Side-chain substitutions in a minibinder against a RidA family protein

The target is a RidA family protein from Bacteroidota, and the sequence shown may be one domain of it.

Target sequence: MSKQIINTAHAAKPIGPYNHSVRYGNLLFTSGQIALDLNGKLIQDSIEDETHQVFKNLKAILREAGLDFNNVIKVSIFLKHMSDFEVVNSVYGKYFKSDTAPARETVQVAKLPKDVNIEISLIAGLD

Starting minibinder, 64 residues: SPRLVAAEIVDPDGRRVVLVWLDASDTKDLEWLDGEVIVEGERLVLVYDDGSEELVPNVEVVPR

Modelled complex:
């Protein structure tokens, strides 16, 4: 089987040589999302608002593929500062309930694109 | 009084997906739903534990 490229007009345009998501078989892989809005503006008023914007972008990508957060099987979270973990986790818990939440990793990195504080990527499974 | 449970997207066929789980005691969660993007024909609704629903009024509606 071959890969299928999926892009949406409802998430920030890619700023480099990548696509919003790629489907291969029954799996969807998203690019890492940062808190760019549809106008290309970074949302950085707080880590809470920044994290919500990342989830808005991920929602749009999933929906273009006909999926939602219930299809997510793996989440990778990249943080600029691990001190943001508690707030990020509180926001995250509004999108995933503990009894059905996907596998997850959270790591601190030296730097993220555009010097943002959070980047998230997903793997989802097709029903 | 009923308690807020979630914001859900409802499509024209009646299919529903939970966008986000909410807590009735945290009305600040509703501020970031302002301007949420949905596709033409969809509705974004607040869902309460008694089954009642309330339409989220300020959404960005885009073409299919």
């Amino acid at each position: 089987m071959s890969k299928q490229i999926i892009n949406t007009a409802h998430a920030a345009k890619p700023i480099g040589p990548y696509n919003h998501s790629v489907r291969y078989g029954n799996l969807l892989f998203t690019s890492g999302q940062i808190a760019l809005d549809l106008n290309g503006k970074l949302i950085q008023d707080s880590i809470e608002d920044e994290t919500h914007q990342v989830f808005k972008n991920l929602k749009a990508i999933l929906r273009e593929a006909g999926l939602d957060f219930n299809n997510v099987i793996k989440v990778s979270i990249f943080l600029k500062h691990m001190s943001d973990f508690e707030v990020v986790n509180s926001v995250y818990g509004k999108y995933f309930k503990s009894d059905t939440a996907p596998a997850r990793e959270t790591v601190q990195v030296a730097k993220l694109p555009k010097d943002v504080n959070i980047e998230i990527s997903l793997i989802a499974g097709l029903d | 009084s009923p308690r807020l449970v979630a914001a859900e997207i409802v499509d024209p066929d009646g299919r529903r997906v939970v966008l986000v789980w909410l807590d009735a005691s945290d009305t600040k969660d509703l501020e970031w739903l302002d301007g949420e993007v949905i596709v033409e024909g969809e509705r974004l609704v607040l869902v309460y534990d008694d089954g009642s629903e309330e339409l989220v009024p300020n959404v960005e509606v885009v073409p299919r």

The site on the target combines helix residues E48, H52, K56, K59, R63, E64, F69, K94 and Y95 with loop residues H10, L38, D68, F96 and K97. All structures here are computed, so every effect on binding is a prediction and not a measurement.

Each variant is made from the reference, meaning the best design so far, and is compared with it. The starting minibinder is the first reference, and substitutions are always in the binder.

1. Problem: A variant combines I9->E, L19->Y and D34->Y. I9 in strand 1 rests against target R63, L19 in strand 2 lies against target K59, and loop residue D34 grazes target K56. How does it fare? Solution: It is predicted to destabilize the complex greatly. No reliable binding arrangement emerges. The bulky tyrosines may crowd the interface, but the loss cannot be assigned to any one substitution.

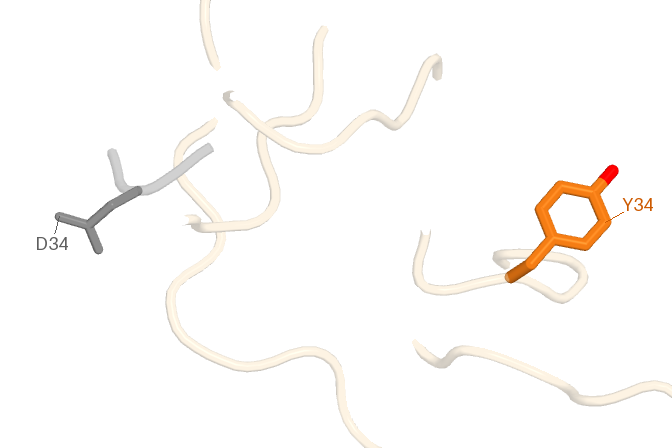
D34->Y is overlaid on the reference pose, old side chain gray and new orange, with no target residue (blue in close-ups) near enough to draw. Each close-up shows one of several predicted models, with close polar atoms joined by dashes; only those that persist from model to model count as bonds in the text.

2. Problem: Binder W21, in strand 2, makes a backbone-to-backbone hydrogen bond with target K94 and lies against K94 and K97. What does W21->F do? Solution: The predicted effect is strongly negative, and the binder cannot be placed with confidence. Phenylalanine is aromatic and has the same backbone, so the larger indole surface probably matters for covering the hydrocarbon stems of the lysines.

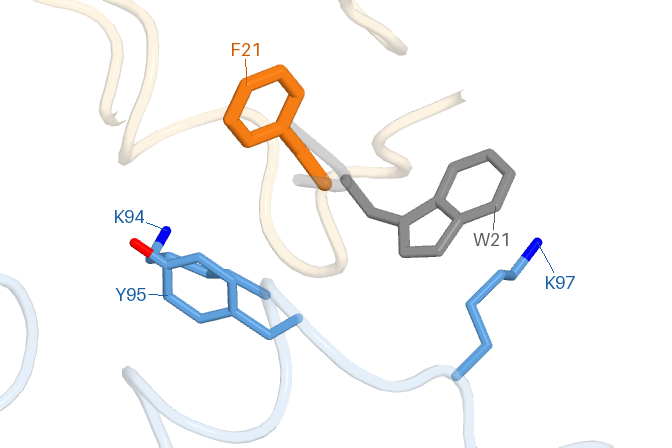
W21->F is overlaid on the reference pose beside target K94, Y95 and K97.

3. Problem: Binder loop residue E42 forms a salt bridge with target R63. What follows from E42->R? Solution: This substitution is predicted to be very harmful. No dependable pose is found, probably because an attractive pair of charges becomes two arginines that repel each other.

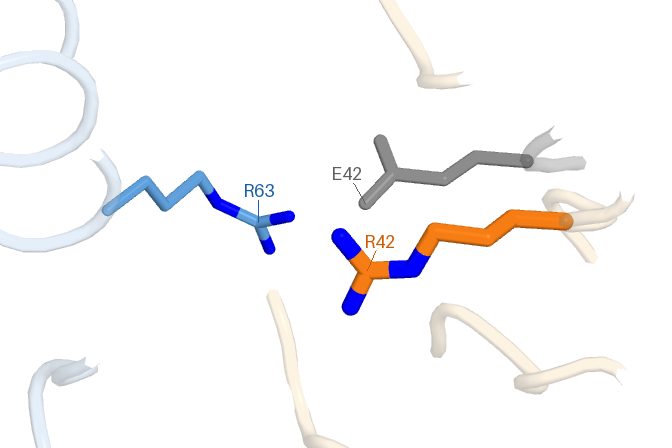
E42->R is shown with target R63.

4. Problem: L19->V shortens the strand 2 side chain that lies against target K59. How does the complex respond? Solution: The change is predicted to be harmless, with no clear gain, so the reference keeps L19. V19 still meets K59, and binder E36 now rests against that lysine too. A smaller branched hydrocarbon apparently suffices here.

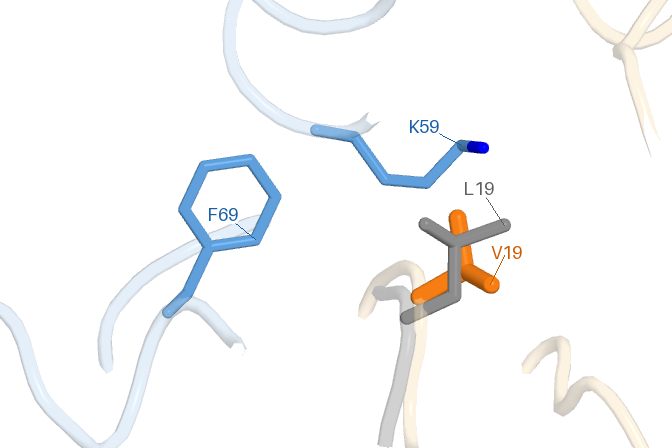
L19->V is shown with target K59 and F69.

5. Problem: Binder L19 contacts target K59, while loop residues D26 and E42 form salt bridges with target K94 and R63, respectively. What happens with L19->F, D26->P and E42->K together? Solution: The predicted effect is strongly negative, leaving no trustworthy pose. Removing both acids from their basic partners is a plausible cause, although the new ring or proline's backbone restriction could contribute.

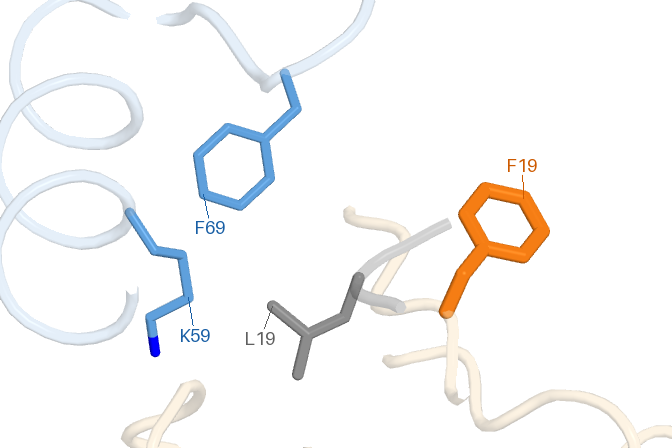
L19->F is overlaid on the reference pose near target K59 and F69.

6. Problem: W32, in binder helix 1, lies against target H52, hydrogen-bonds to it and has a backbone hydrogen bond with target K56. What is the effect of W32->T? Solution: It is predicted to destabilize the complex. The new contacts are uncertain, but threonine is probably too short to replace the indole against H52, and it generally suits helices poorly.

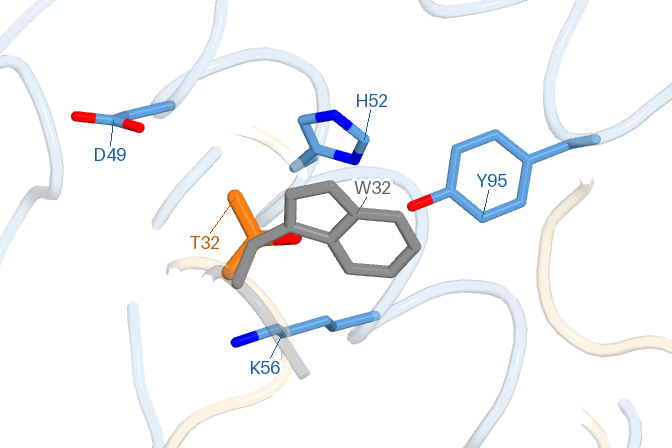
W32->T is shown with target D49, H52, K56 and Y95.

7. Problem: L19->A places a methyl group where the binder's leucine meets target K59. How does this variant compare? Solution: It is predicted to be harmful, and its position on the target is unresolved. Since valine is tolerated, alanine probably falls below the nonpolar bulk needed here or supports the strand less well.

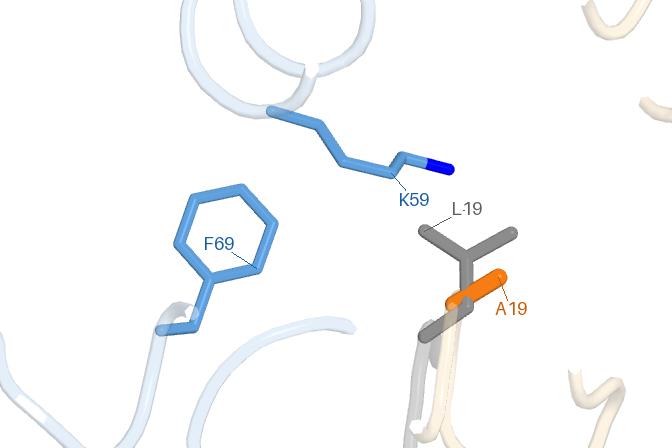
L19->A is shown with target K59 and F69.

8. Problem: Binder I9 rests against target R63 from strand 1. What does I9->K bring? Solution: The variant is predicted to destabilize the complex severely. No convincing pose results. Lysine likely spoils a nonpolar contact while bringing positive charge close to the arginine.

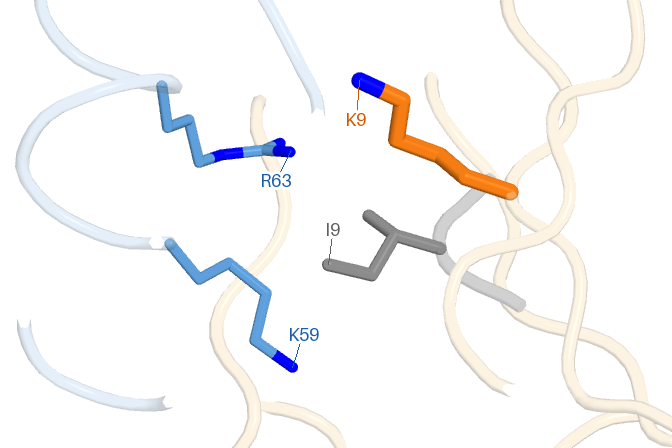
I9->K is shown with target K59 and R63.

9. Problem: Binder V17, in strand 2, sits against target D68. What is expected from V17->E? Solution: It is predicted to stabilize the complex, and this variant becomes the reference. E17 keeps the D68 contact and forms a salt bridge with target R63, while binder W32 gains contact with target K94. The new charge pair seems to outweigh the cost of approaching acidic D68.

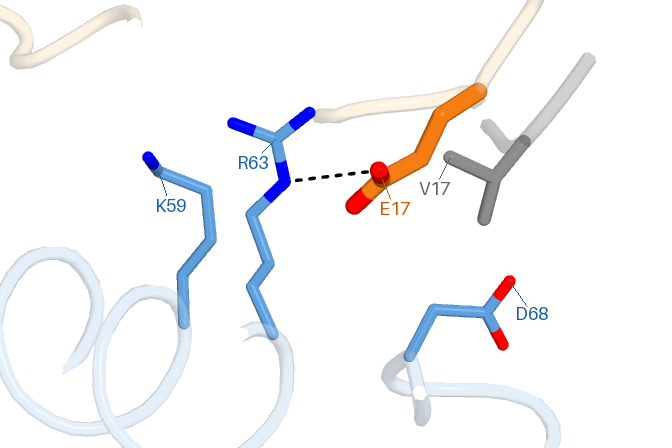
V17->E is shown with target K59, R63 and D68.

10. Problem: Binder loop residue E36 lies against target K56 and forms a salt bridge with K59. How does E36->K fare? Solution: The predicted effect is negative and large. The binder has no well-defined placement, consistent with repulsion between the new lysine and the two target lysines.

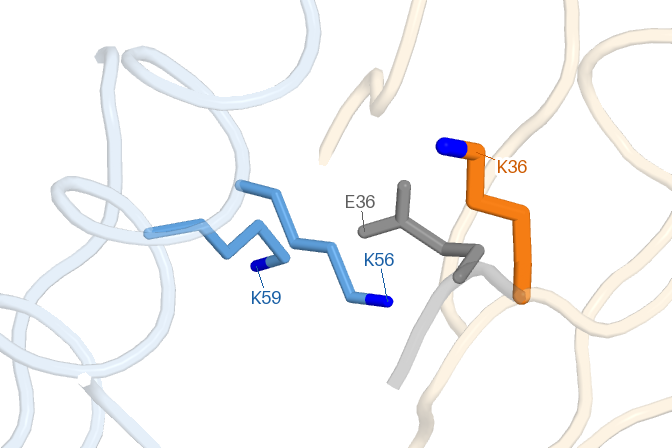
E36->K is shown with target K56 and K59.

11. Problem: A variant carries R3->Q in a loop, plus R15->N and V20->M in strand 2. Neither arginine steadily contacts the target, while V20 touches target K94 and Y95. What is the result? Solution: The combination is predicted to be harmful. M20 adds target H52 to its neighbors, and Q3 and N15 make no lasting contact. Binder D29 gains a salt bridge with target K94, and binder W32 trades K94 for target D49. Binder D34 and P63 lose backbone hydrogen bonds with target K56 and H10, respectively. Those losses may outweigh the gains, but no single substitution can be blamed.

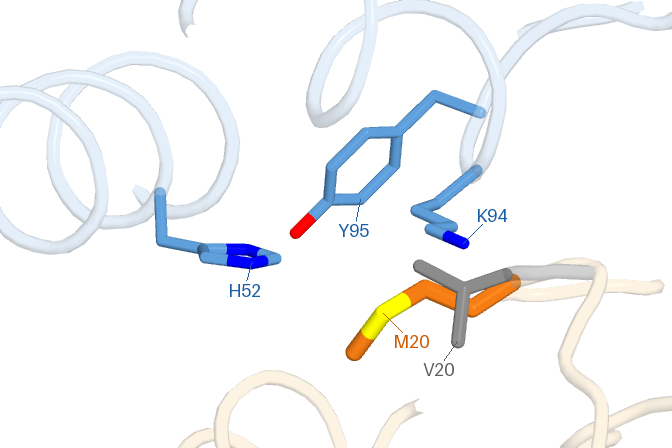
V20->M is shown with target H52, K94 and Y95.

12. Problem: Target R63 now has salt bridges with both E17 and loop residue E42 of the binder. What does E42->R do in this setting? Solution: It is again predicted to be very harmful, with no reliable pose. E17 apparently cannot compensate for a positive charge facing R63.

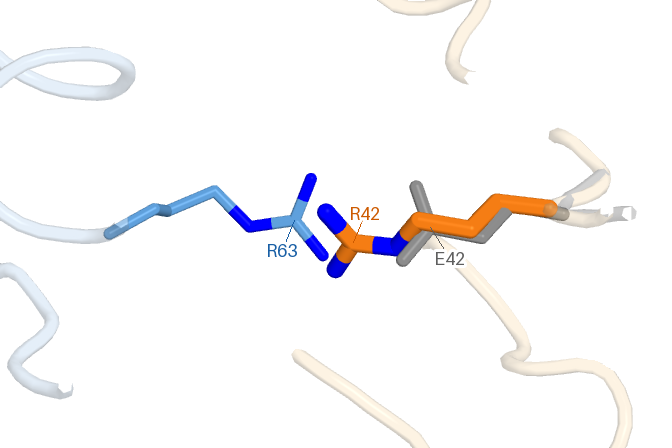
E42->R is overlaid on the reference pose beside target R63.

13. Problem: E36->Q puts a neutral amide in place of the loop acid that touches target K56 and pairs with K59. What follows? Solution: The predicted effect is negative. Q36 only brushes K56, binder V37 loses its backbone hydrogen bond with K59, and binder W32 leaves target K94. Gains elsewhere, including a salt bridge from binder E17 to K59, seem insufficient. Because glutamine resembles glutamate in shape, the charge itself probably matters.

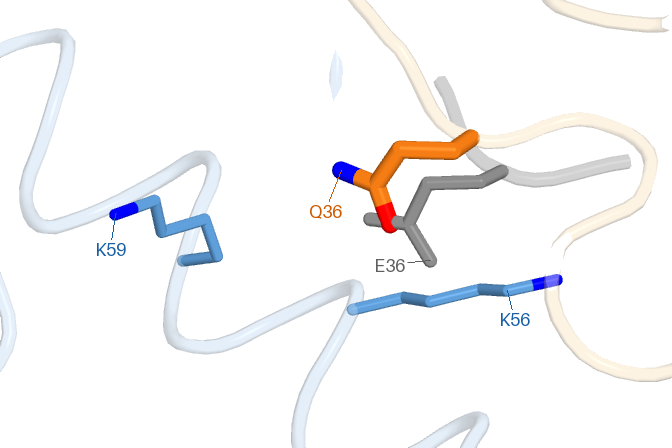
E36->Q is shown with target K56 and K59.

14. Problem: Binder V39, in strand 3, makes only glancing contact with target R63. How does V39->Y compare? Solution: It is predicted to be helpful and is carried into the new reference. Y39 lies against R63, as does binder I9, and binder V37 gains contact with target H10. The broad ring likely covers a part of the arginine that valine can hardly reach.

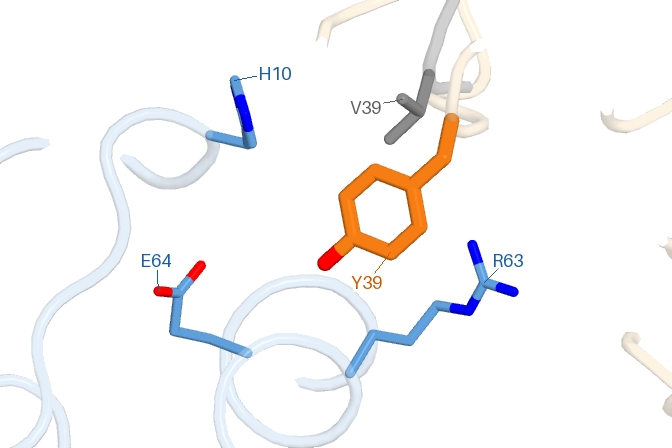
V39->Y is shown with target H10, R63 and E64.

15. Problem: In this reference, binder W21 shares a backbone hydrogen bond with target K94 and rests against K97. What happens with W21->D? Solution: It is predicted to destabilize the complex greatly, and no credible pose remains. An acid might seem suited to nearby lysines, but this result and the phenylalanine variant suggest that the position needs tryptophan's broad surface.

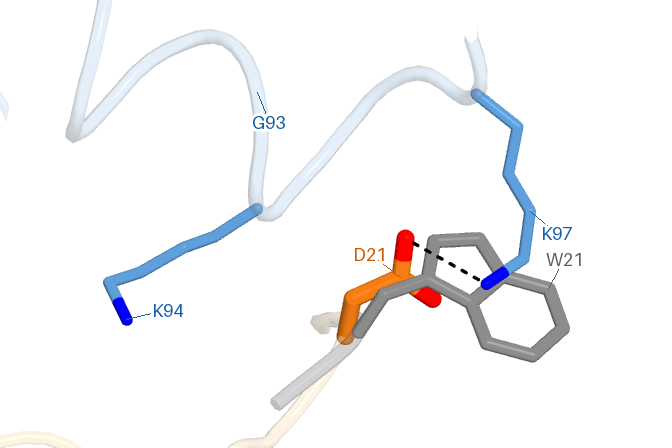
W21->D is shown with target G93, K94 and K97.

16. Problem: V20->M is combined with D29->A in helix 1 and E60->L in strand 6. V20 touches target K94 and Y95, while neither acid has a steady target contact. What is the outcome? Solution: The predicted effect is positive, and all three substitutions enter the reference. M20 lies against target H52 and Y95, L60 grazes target L38, and A29 has no persistent contact. Target E48 gains a salt bridge with binder K28, plus a hydrogen bond and packing with binder W32. These contacts may explain the gain. V20->M also occurs in variant 11, which fares worse than its reference, so methionine alone cannot be credited.

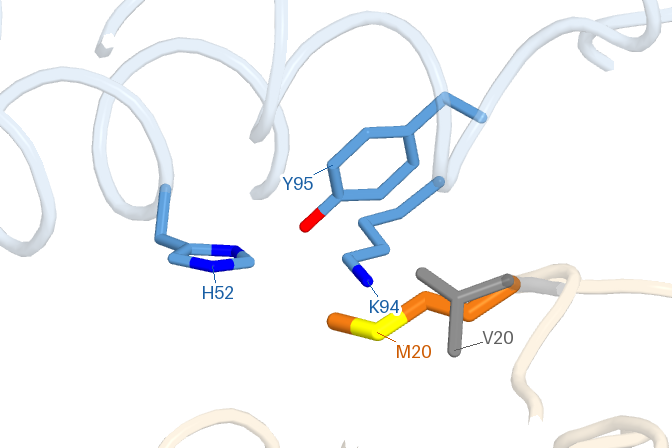
V20->M is shown beside target H52, K94 and Y95.

17. Problem: Binder loop residue L22 only skims target K94. What does L22->K do? Solution: It is predicted to be very harmful. K22 has no steady target contact, and binder W32 loses its hydrogen bond with target E48. The contacts hardly explain so large an effect, though repulsion from K94 or altered packing within the binder is possible.

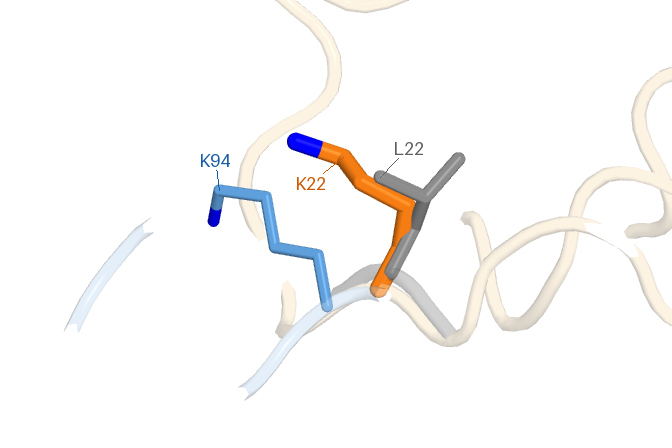
L22->K is shown with target K94.

18. Problem: Binder W21 touches target K94 and K97 and bonds to the K94 backbone. Binder K28, in a loop, pairs with target E48, and V62 in strand 6 meets target H10. How do W21->E, K28->R and V62->N fare together? Solution: They are predicted to destabilize the complex strongly. E21 keeps the backbone bond and the K97 contact but no longer lies against K94, and binder W32 loses its hydrogen bond with E48. R28 forms salt bridges with target E48 and D49, while N62 adds a hydrogen bond to H10. Given variants 2 and 15, losing W21 is the likeliest cause, although it is not isolated here.

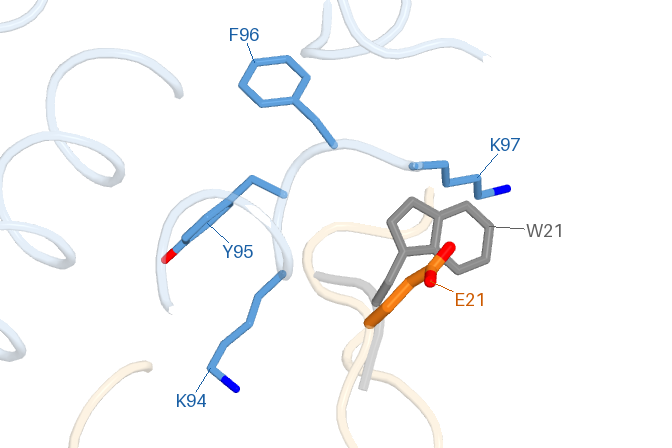
W21->E is shown with target K94, Y95, F96 and K97.

The best design overall is variant 16, which carries V17->E, V20->M, D29->A, V39->Y and E60->L. It is predicted to form a much more favorable complex than the starting minibinder, and its interface is modeled with confidence.

Final sequence: SPRLVAAEIVDPDGRREVLMWLDASDTKALEWLDGEVIYEGERLVLVYDDGSEELVPNVLVVPR

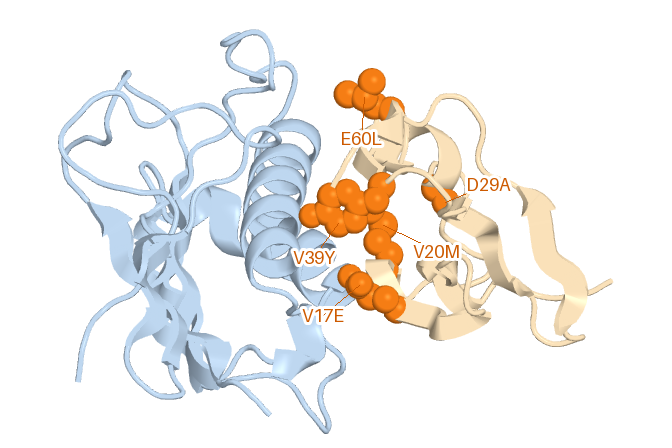
The final complex shows the target in pale blue and the binder in pale orange, with orange spheres for side chains that differ from the start.

The predictions favor a binder that meets this target's lysines and arginine in two ways, with acids at their charged tips and nonpolar surfaces along their sides. Around target R63, that means binder E17 and E42 for salt bridges, with I9 and aromatic Y39 for packing. At target K59, it means negatively charged E36 and a medium-sized branched residue, leucine or valine, at binder position 19.

They also favor both binder tryptophans, W21 against target K94 and K97, and W32 against target E48, H52 and K94. In the final model, binder D26 pairs with target K94 and binder K28 with target E48, though neither is tested alone. Binder M20, A29 and L60 are supported only as a set.

The predictions disfavor positive charge at binder positions 9, 22, 36 and 42, neutralizing E36, shrinking L19 to alanine, and the smaller replacements tried for either tryptophan. Added salt bridges do not ensure a predicted gain when existing packing or hydrogen bonds are lost along the way.